Engineer: A tryptophan juts from a helix near the start of our target, a LUD domain-containing protein from Bacillota. The binder is a 92-residue minibinder.

Target sequence: MNPNKAWWIDTNFETVKKNLEARNFECFVVEKKEDVVPLLEKLISKGSVVSCGGSMTLFECGVIDFLRNGNYSFLDRYKEGITPEELGEIYRKSFWADYYLMSTNAITLDGKLINIDGNGNRLAALLFGPKNVIVIAGKNKLVLNEEQGLLRVRNIASPMNSKRLSRNTPCTHDGKCHDCLSGDSICSHIVVTRRSPAKGRIKVVLVKEDMGF

Starting binder: HNFYDDDDDEFGAGDEEEREMIKAMREEAEDIIFAKMPAIAKSRDNDDDDDEDAEDNEELEQQLWLILSFIWFADDAEEMAALSQMLEELLA

Modelled complex:
Amino acid sequence: MNPNKAWWIDTNFETVKKNLEARNFECFVVEKKEDVVPLLEKLISKGSVVSCGGSMTLFECGVIDFLRNGNYSFLDRYKEGITPEELGEIYRKSFWADYYLMSTNAITLDGKLINIDGNGNRLAALLFGPKNVIVIAGKNKLVLNEEQGLLRVRNIASPMNSKRLSRNTPCTHDGKCHDCLSGDSICSHIVVTRRSPAKGRIKVVLVKEDMGF
Amino acid sequence: HNFYDDDDDEFGAGDEEEREMIKAMREEAEDIIFAKMPAIAKSRDNDDDDDEDAEDNEELEQQLWLILSFIWFADDAEEMAALSQMLEELLA
Repeated sequence: MNPNKAWWIDTNFETVKKNLEARNFECFVVEKKEDVVPLLEKLISKGSVVSCGGSMTLFECGVIDFLRNGNYSFLDRYKEGITPEELGEIYRKSFWADYYLMSTNAITLDGKLINIDGNGNRLAALLFGPKNVIVIAGKNKLVLNEEQGLLRVRNIASPMNSKRLSRNTPCTHDGKCHDCLSGDSICSHIVVTRRSPAKGRIKVVLVKEDMGF
Repeated sequence: HNFYDDDDDEFGAGDEEEREMIKAMREEAEDIIFAKMPAIAKSRDNDDDDDEDAEDNEELEQQLWLILSFIWFADDAEEMAALSQMLEELLA
């Protein structure tokens, strides 16, 4: 590994961890995506009701298979043949979950989370309901500050997800946010989480690899 | 129909040859950026306000972080080339 890249990762992860902890988050650092599941096994009590947001990061880390095969009551939004009605019920039941797993669109160097959401169920769970929220994020989610975090969310994460979801929005044509009012938009809610209001309710797992967008 | 509509961290798609070229361009740009970061971090941590270059280093840091954020997710070679040129001009 390039020594300057190793220095950058180690230095900024130390800074972000310190700043997240000062803002009442709990923070864990792991080296590789394969280290996430062993950590979750320690963090999540057997028999817990567990739900999750939609995220390829959770698949990349093996989290979905872990929850399906473990001793948990998993509210599985990905089960084969799920209907929109069943999915909506899972979204509402998630408010009572013991643990809610998700990723984040950006984490600032000073320890804030930045997220954009369409339907709002993921952000609602982050803000309130589940007893614990676990956020899993790769190094590519780090941003210098809130301003740059909003730029990343609007001009990287949202256009890429809009294209993946086959949405017909201005950003799917040129890869740039136009602050559109399209009915096909997935950009309804932007939330900056400055701190965990209850100490340790929001747990951040930082992974020293790139994951997701 | 929105299997993944509530999460924005999905990976992009592209052919393997273009993806490998973009990866190589990204790594080169990262190496340039990361070579600058130790000096900037030292200046930031030093609480010494008599550093006459502090404002320039702050602006450089902001621009380097911004370029880095876009480099990580550039999905075609033309975008990477533009980002690499911006980086070259910034550091000239």

Analyst: That is the target's Trp8, surrounded by the binder's Phe34, Met37, Trp65, Leu68 and Trp72. All structures and binding effects here are computed predictions, not laboratory measurements.

Engineer: Is Glu61→Pro, in the binder's second helix, a gain-of-affinity change?

Analyst: No, predicted affinity falls. Glu61 only grazes the target's Leu144, and the mutant has no reliable pose. Proline lacks a backbone amide hydrogen, so it probably disturbs the helix.

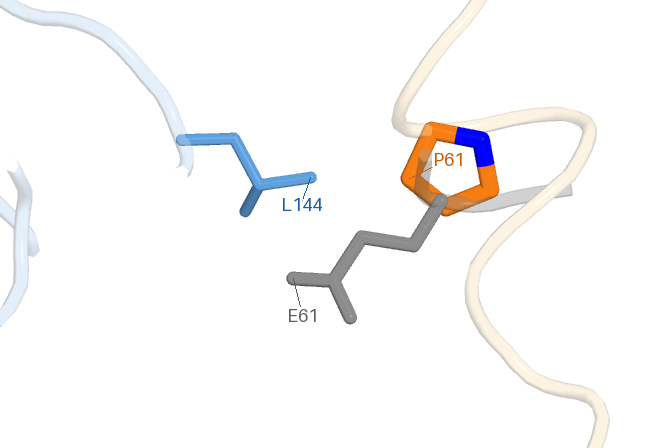
Glu61→Pro beside Leu144, with the old side chain gray, the new one orange and target residues blue. Only one of the repeated predictions is pictured each time, with dashes for its possible hydrogen bonds; the text follows the consensus of the predictions, so the two can differ.

Engineer: Is Asp31→Pro, in the first helix, favourable for binding?

Analyst: No, it is predicted to be unfavourable. Asp31 hydrogen-bonds to the target's Asn2, whereas the mutant cannot be placed with confidence. Proline may again strain a helix.

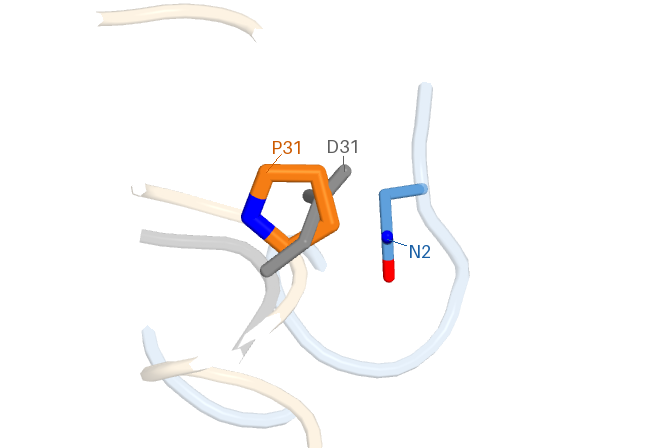
Asp31→Pro near the target's Asn2.

Engineer: Does Phe11→Ile, in the binder's opening loop, give the target a stronger partner than the running best?

Analyst: No, a roughly equivalent one, as modelled. Neither side chain holds a lasting contact with the target, so the ring seems dispensable.

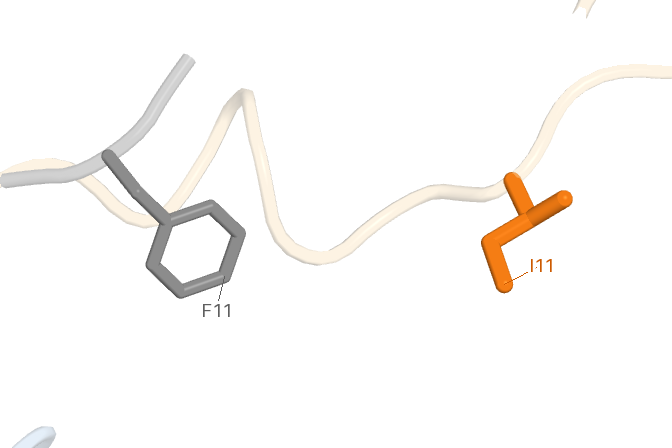
Phe11→Ile, with the old binder laid onto the new pose and no target residue close enough to draw.

Engineer: How does the Phe11→Val mutant bind compared with the running best?

Analyst: It is predicted to bind about as well. The smaller valine also finds no stable contact. The binder's neighbouring Glu10 leaves the target's Met56, at no evident cost.

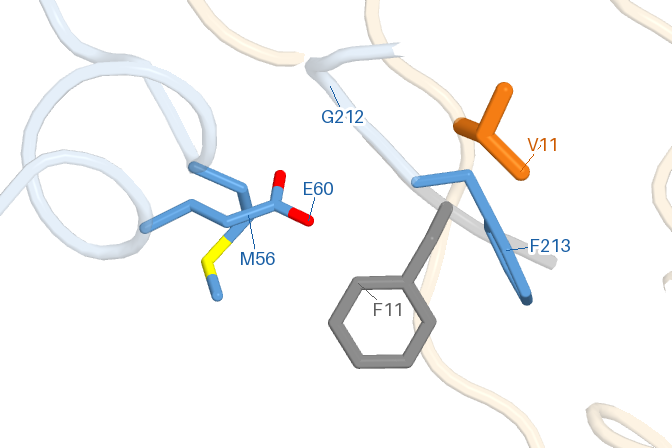
Phe11→Val with the target's Met56, Glu60, Gly212 and Phe213.

Engineer: What is the predicted binding consequence of Asp31→Ala?

Analyst: Negligible. The hydrogen bond to the target's Asn2 dwindles to a light touch, and the binder's Glu10 again leaves Met56. Since helix-friendly alanine gives up that bond harmlessly, proline's trouble here probably lies in the backbone.

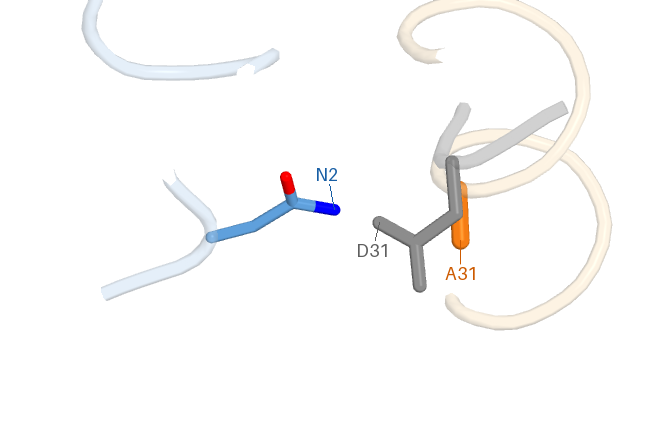
Asp31→Ala near the target's Asn2.

Engineer: Does Phe70→Trp, in the second helix, gain affinity?

Analyst: No, computed affinity is essentially unchanged. Phenylalanine rests against the target's Asn155 and Ile156, while tryptophan keeps only Ile156, and the Glu10 contact with Met56 goes too. The larger ring fits but apparently adds nothing.

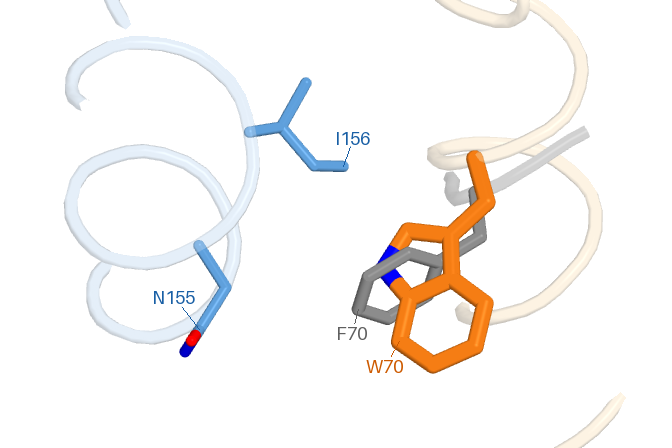
Phe70→Trp with the target's Asn155 and Ile156.

Engineer: Is Leu68→Ser, in the same helix, a favourable change?

Analyst: No, the prediction is unfavourable. Leu68 lies against the target's Trp8, and the mutant has no dependable pose. Small, polar serine is probably a poor substitute for leucine's hydrophobic cover on that ring.

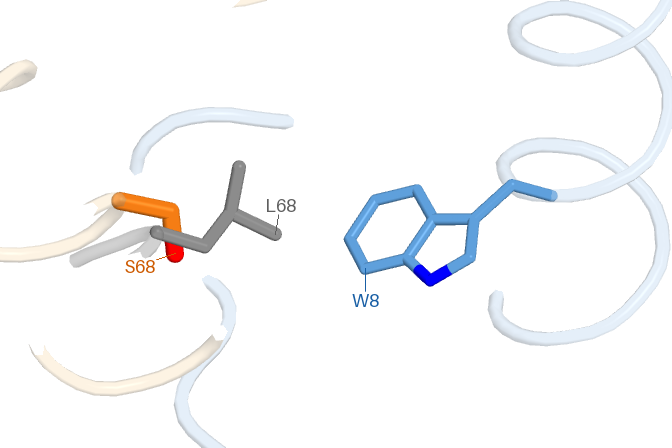
Leu68→Ser beside the target's Trp8.

Engineer: Does Ala35→Val, in the first helix, make a stronger partner?

Analyst: No, a weaker one is expected. Ala35 just brushes the target's Asn4, and valine leaves the pose uncertain. The contacts don't explain this, though valine's branching near the backbone could crowd the site or unsettle the helix.

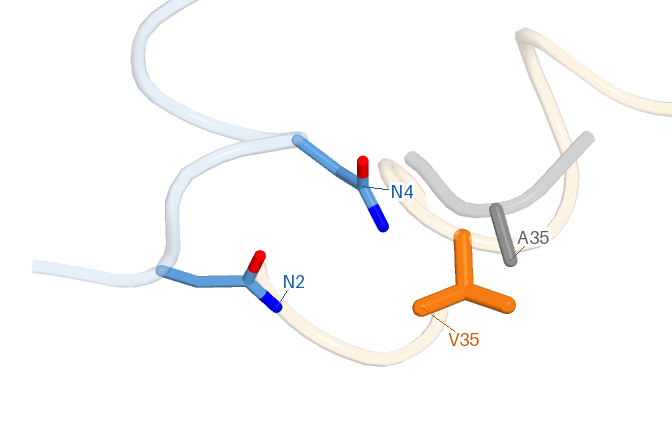
Ala35→Val with the target's Asn2 and Asn4.

Engineer: How does Glu61→Tyr bind compared with the running best?

Analyst: Far more tightly, by prediction. Where glutamate skims the target's Leu144, tyrosine settles against it, and an aromatic ring plausibly suits that nonpolar surface better than a charge does. Along the helix, the binder's Gln62 gains a hydrogen bond to Gln148, Ser69 gains a backbone hydrogen bond to Arg152, and Phe70 meets that arginine, although Glu10 leaves Met56. The whole helix may be seating better. This mutant becomes the running best.

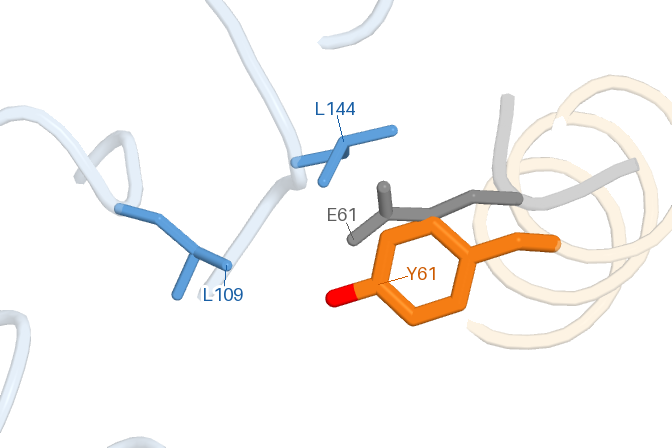
Glu61→Tyr with the target's Leu109 and Leu144.

Engineer: A verdict on the predicted consequence of Gln62→Ile, next door?

Analyst: Decline, and a large one. Isoleucine keeps the packing with the target's Leu144 and the backbone hydrogen bond to Gln148, but cannot make glutamine's side-chain bond. The binder's Ser69 and Phe70 also lose Arg152, and Phe73 loses Asn140. That spread suggests the branched side chain unseats the helix, beyond costing a bond.

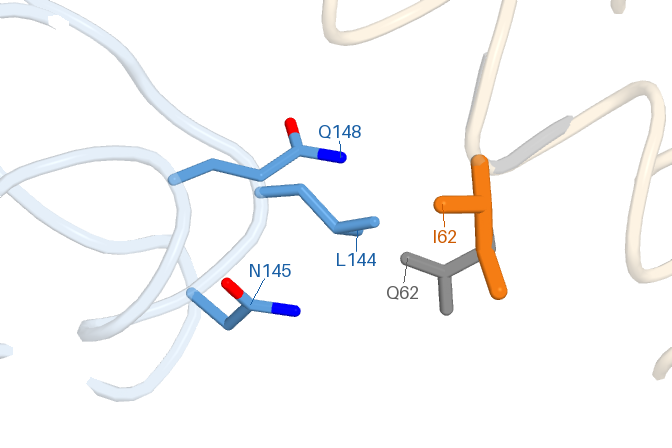
Gln62→Ile with the target's Leu144, Asn145 and Gln148.

Engineer: Is Pro38→Lys, in the first helix, a gain-of-affinity change?

Analyst: Yes, predicted affinity improves. Proline contacts the target's Trp7, while lysine keeps Trp7 and also reaches Asn4. Its long carbon chain can lie along a ring, and removing proline may relax the helix. The gain comes even though the binder's Met37 leaves Trp8, Tyr61 leaves Leu144 and Gln62 loses its side-chain bond to Gln148, so none of those contacts looks indispensable. Lys38 joins Tyr61 in the running best.

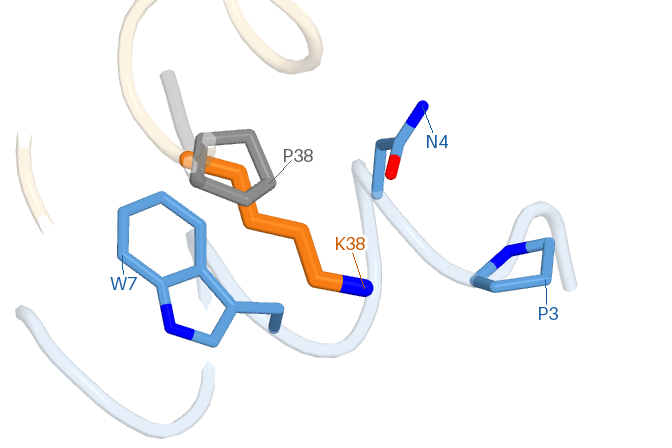
Pro38→Lys with the target's Pro3, Asn4 and Trp7.

Engineer: Is Asp75→Asn, in the loop after the second helix, favourable?

Analyst: It is about neutral in the prediction. Both residues sit against the target's Met160, which has little use for a charge. The binder's Tyr4 picks up Tyr78, and Asp7 packs and forms a salt bridge with Arg164, without clear benefit. Asp75 stays.

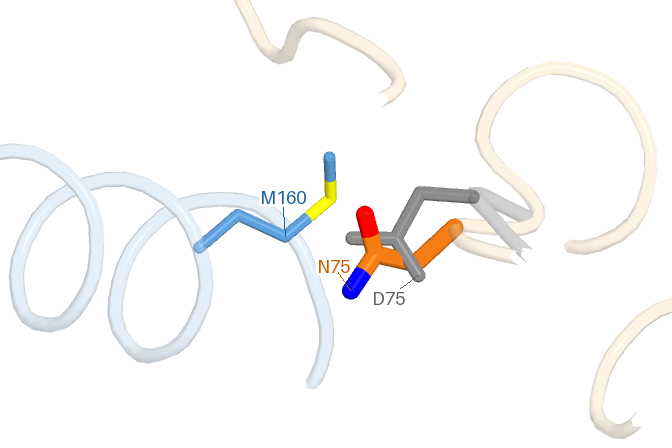
Asp75→Asn beside the target's Met160.

Engineer: Does Glu30→Asn, in the first helix, give the target a stronger partner?

Analyst: No, a weaker one, as computed. In the running best, Glu30 forms a salt bridge with the target's Lys139, though it also lies near the like-charged Asp210. Shorter, neutral asparagine holds no lasting contact. The pose shifts, and the binder's Asp8 loses Ser103 and Thr104. The attraction probably outweighs the repulsion.

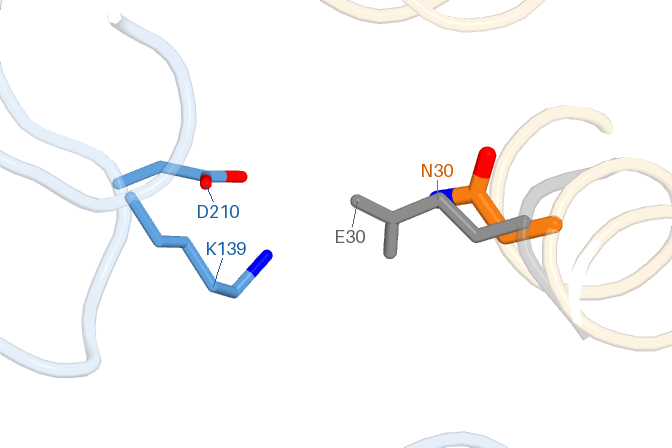
Glu30→Asn with the target's Lys139 and Asp210.

Engineer: How does Met21→Glu, earlier in that helix, compare with the running best?

Analyst: Its modelled binding is much the same. Neither residue engages the target, which likely explains why the added charge matters so little.

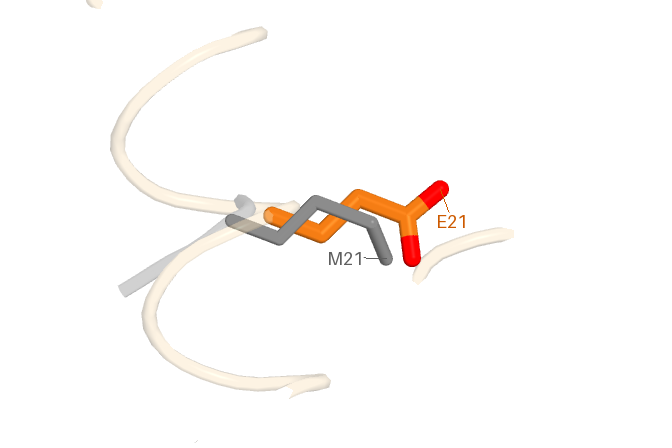
Met21→Glu, with no target residue close enough to draw.

Engineer: What is the predicted consequence of Tyr4→Phe, in the opening loop?

Analyst: Negligible. Either ring only grazes the target's Leu165, so the hydroxyl seems unneeded. The binder's Asp8 loses a hydrogen bond to the Ser103 backbone and Asp9 lets go of Met56, suggesting this loop can rearrange cheaply.

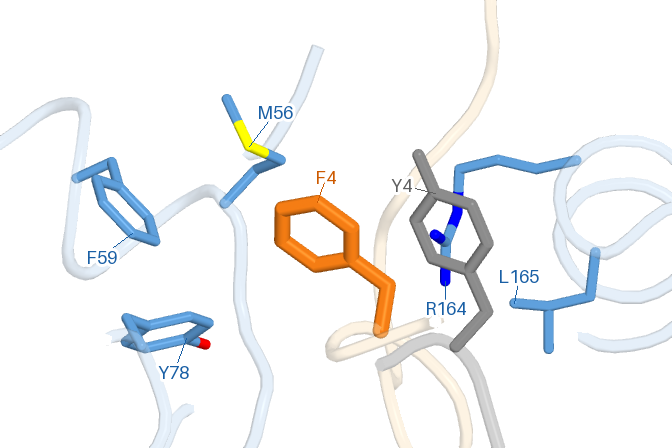
Tyr4→Phe with the target's Met56, Phe59, Tyr78, Arg164 and Leu165.

Engineer: Which design is best overall?

Analyst: Pro38→Lys/Glu61→Tyr, which is predicted to bind far better than the start and has a confidently modelled interface.

Final binder: HNFYDDDDDEFGAGDEEEREMIKAMREEAEDIIFAKMKAIAKSRDNDDDDDEDAEDNEELYQQLWLILSFIWFADDAEEMAALSQMLEELLA

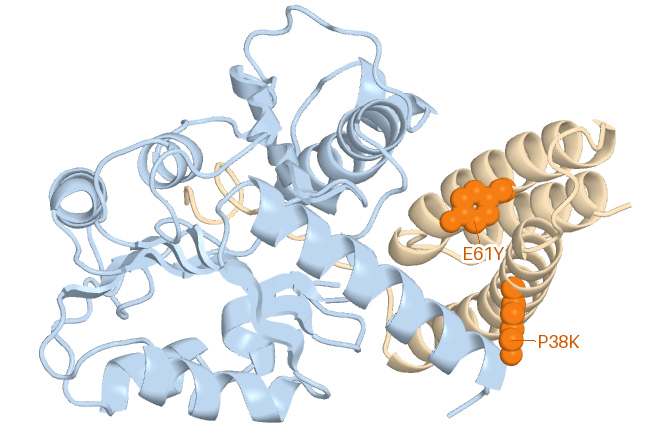
The final complex, with the target pale blue, the binder pale orange and the changed side chains as orange spheres.

Engineer: So what does this target want from a binder?

Analyst: The predictions favour hydrophobic cover for its Trp7 and Trp8. The binder's Phe34, Trp65, Leu68 and Trp72 surround Trp8, while Met37, Lys38 and Ala41 meet Trp7. Further along, Phe70 and Phe73 lie against the target's Arg152 and Ile156. Of the binder's aromatic residues here, only Phe70 is varied, so the others' importance is inferred from contacts.

The favoured binder side chains are tyrosine at 61 near Leu144, glutamine at 62 beside Gln148, lysine at 38 along Trp7, leucine at 68 and glutamate at 30 facing Lys139. In the opening loop, Asp6 and Asp8 pair with the target's Arg77 and Arg122 respectively, though that loop's contacts vary between mutants. Binder positions 4, 11, 21, 70 and 75 tolerate the changes tried, and 31 accepts alanine.

The predictions argue against proline at 31 or 61, branching near the backbone at 35 or 62, a small polar residue at 68, and trading the acid at 30 for asparagine.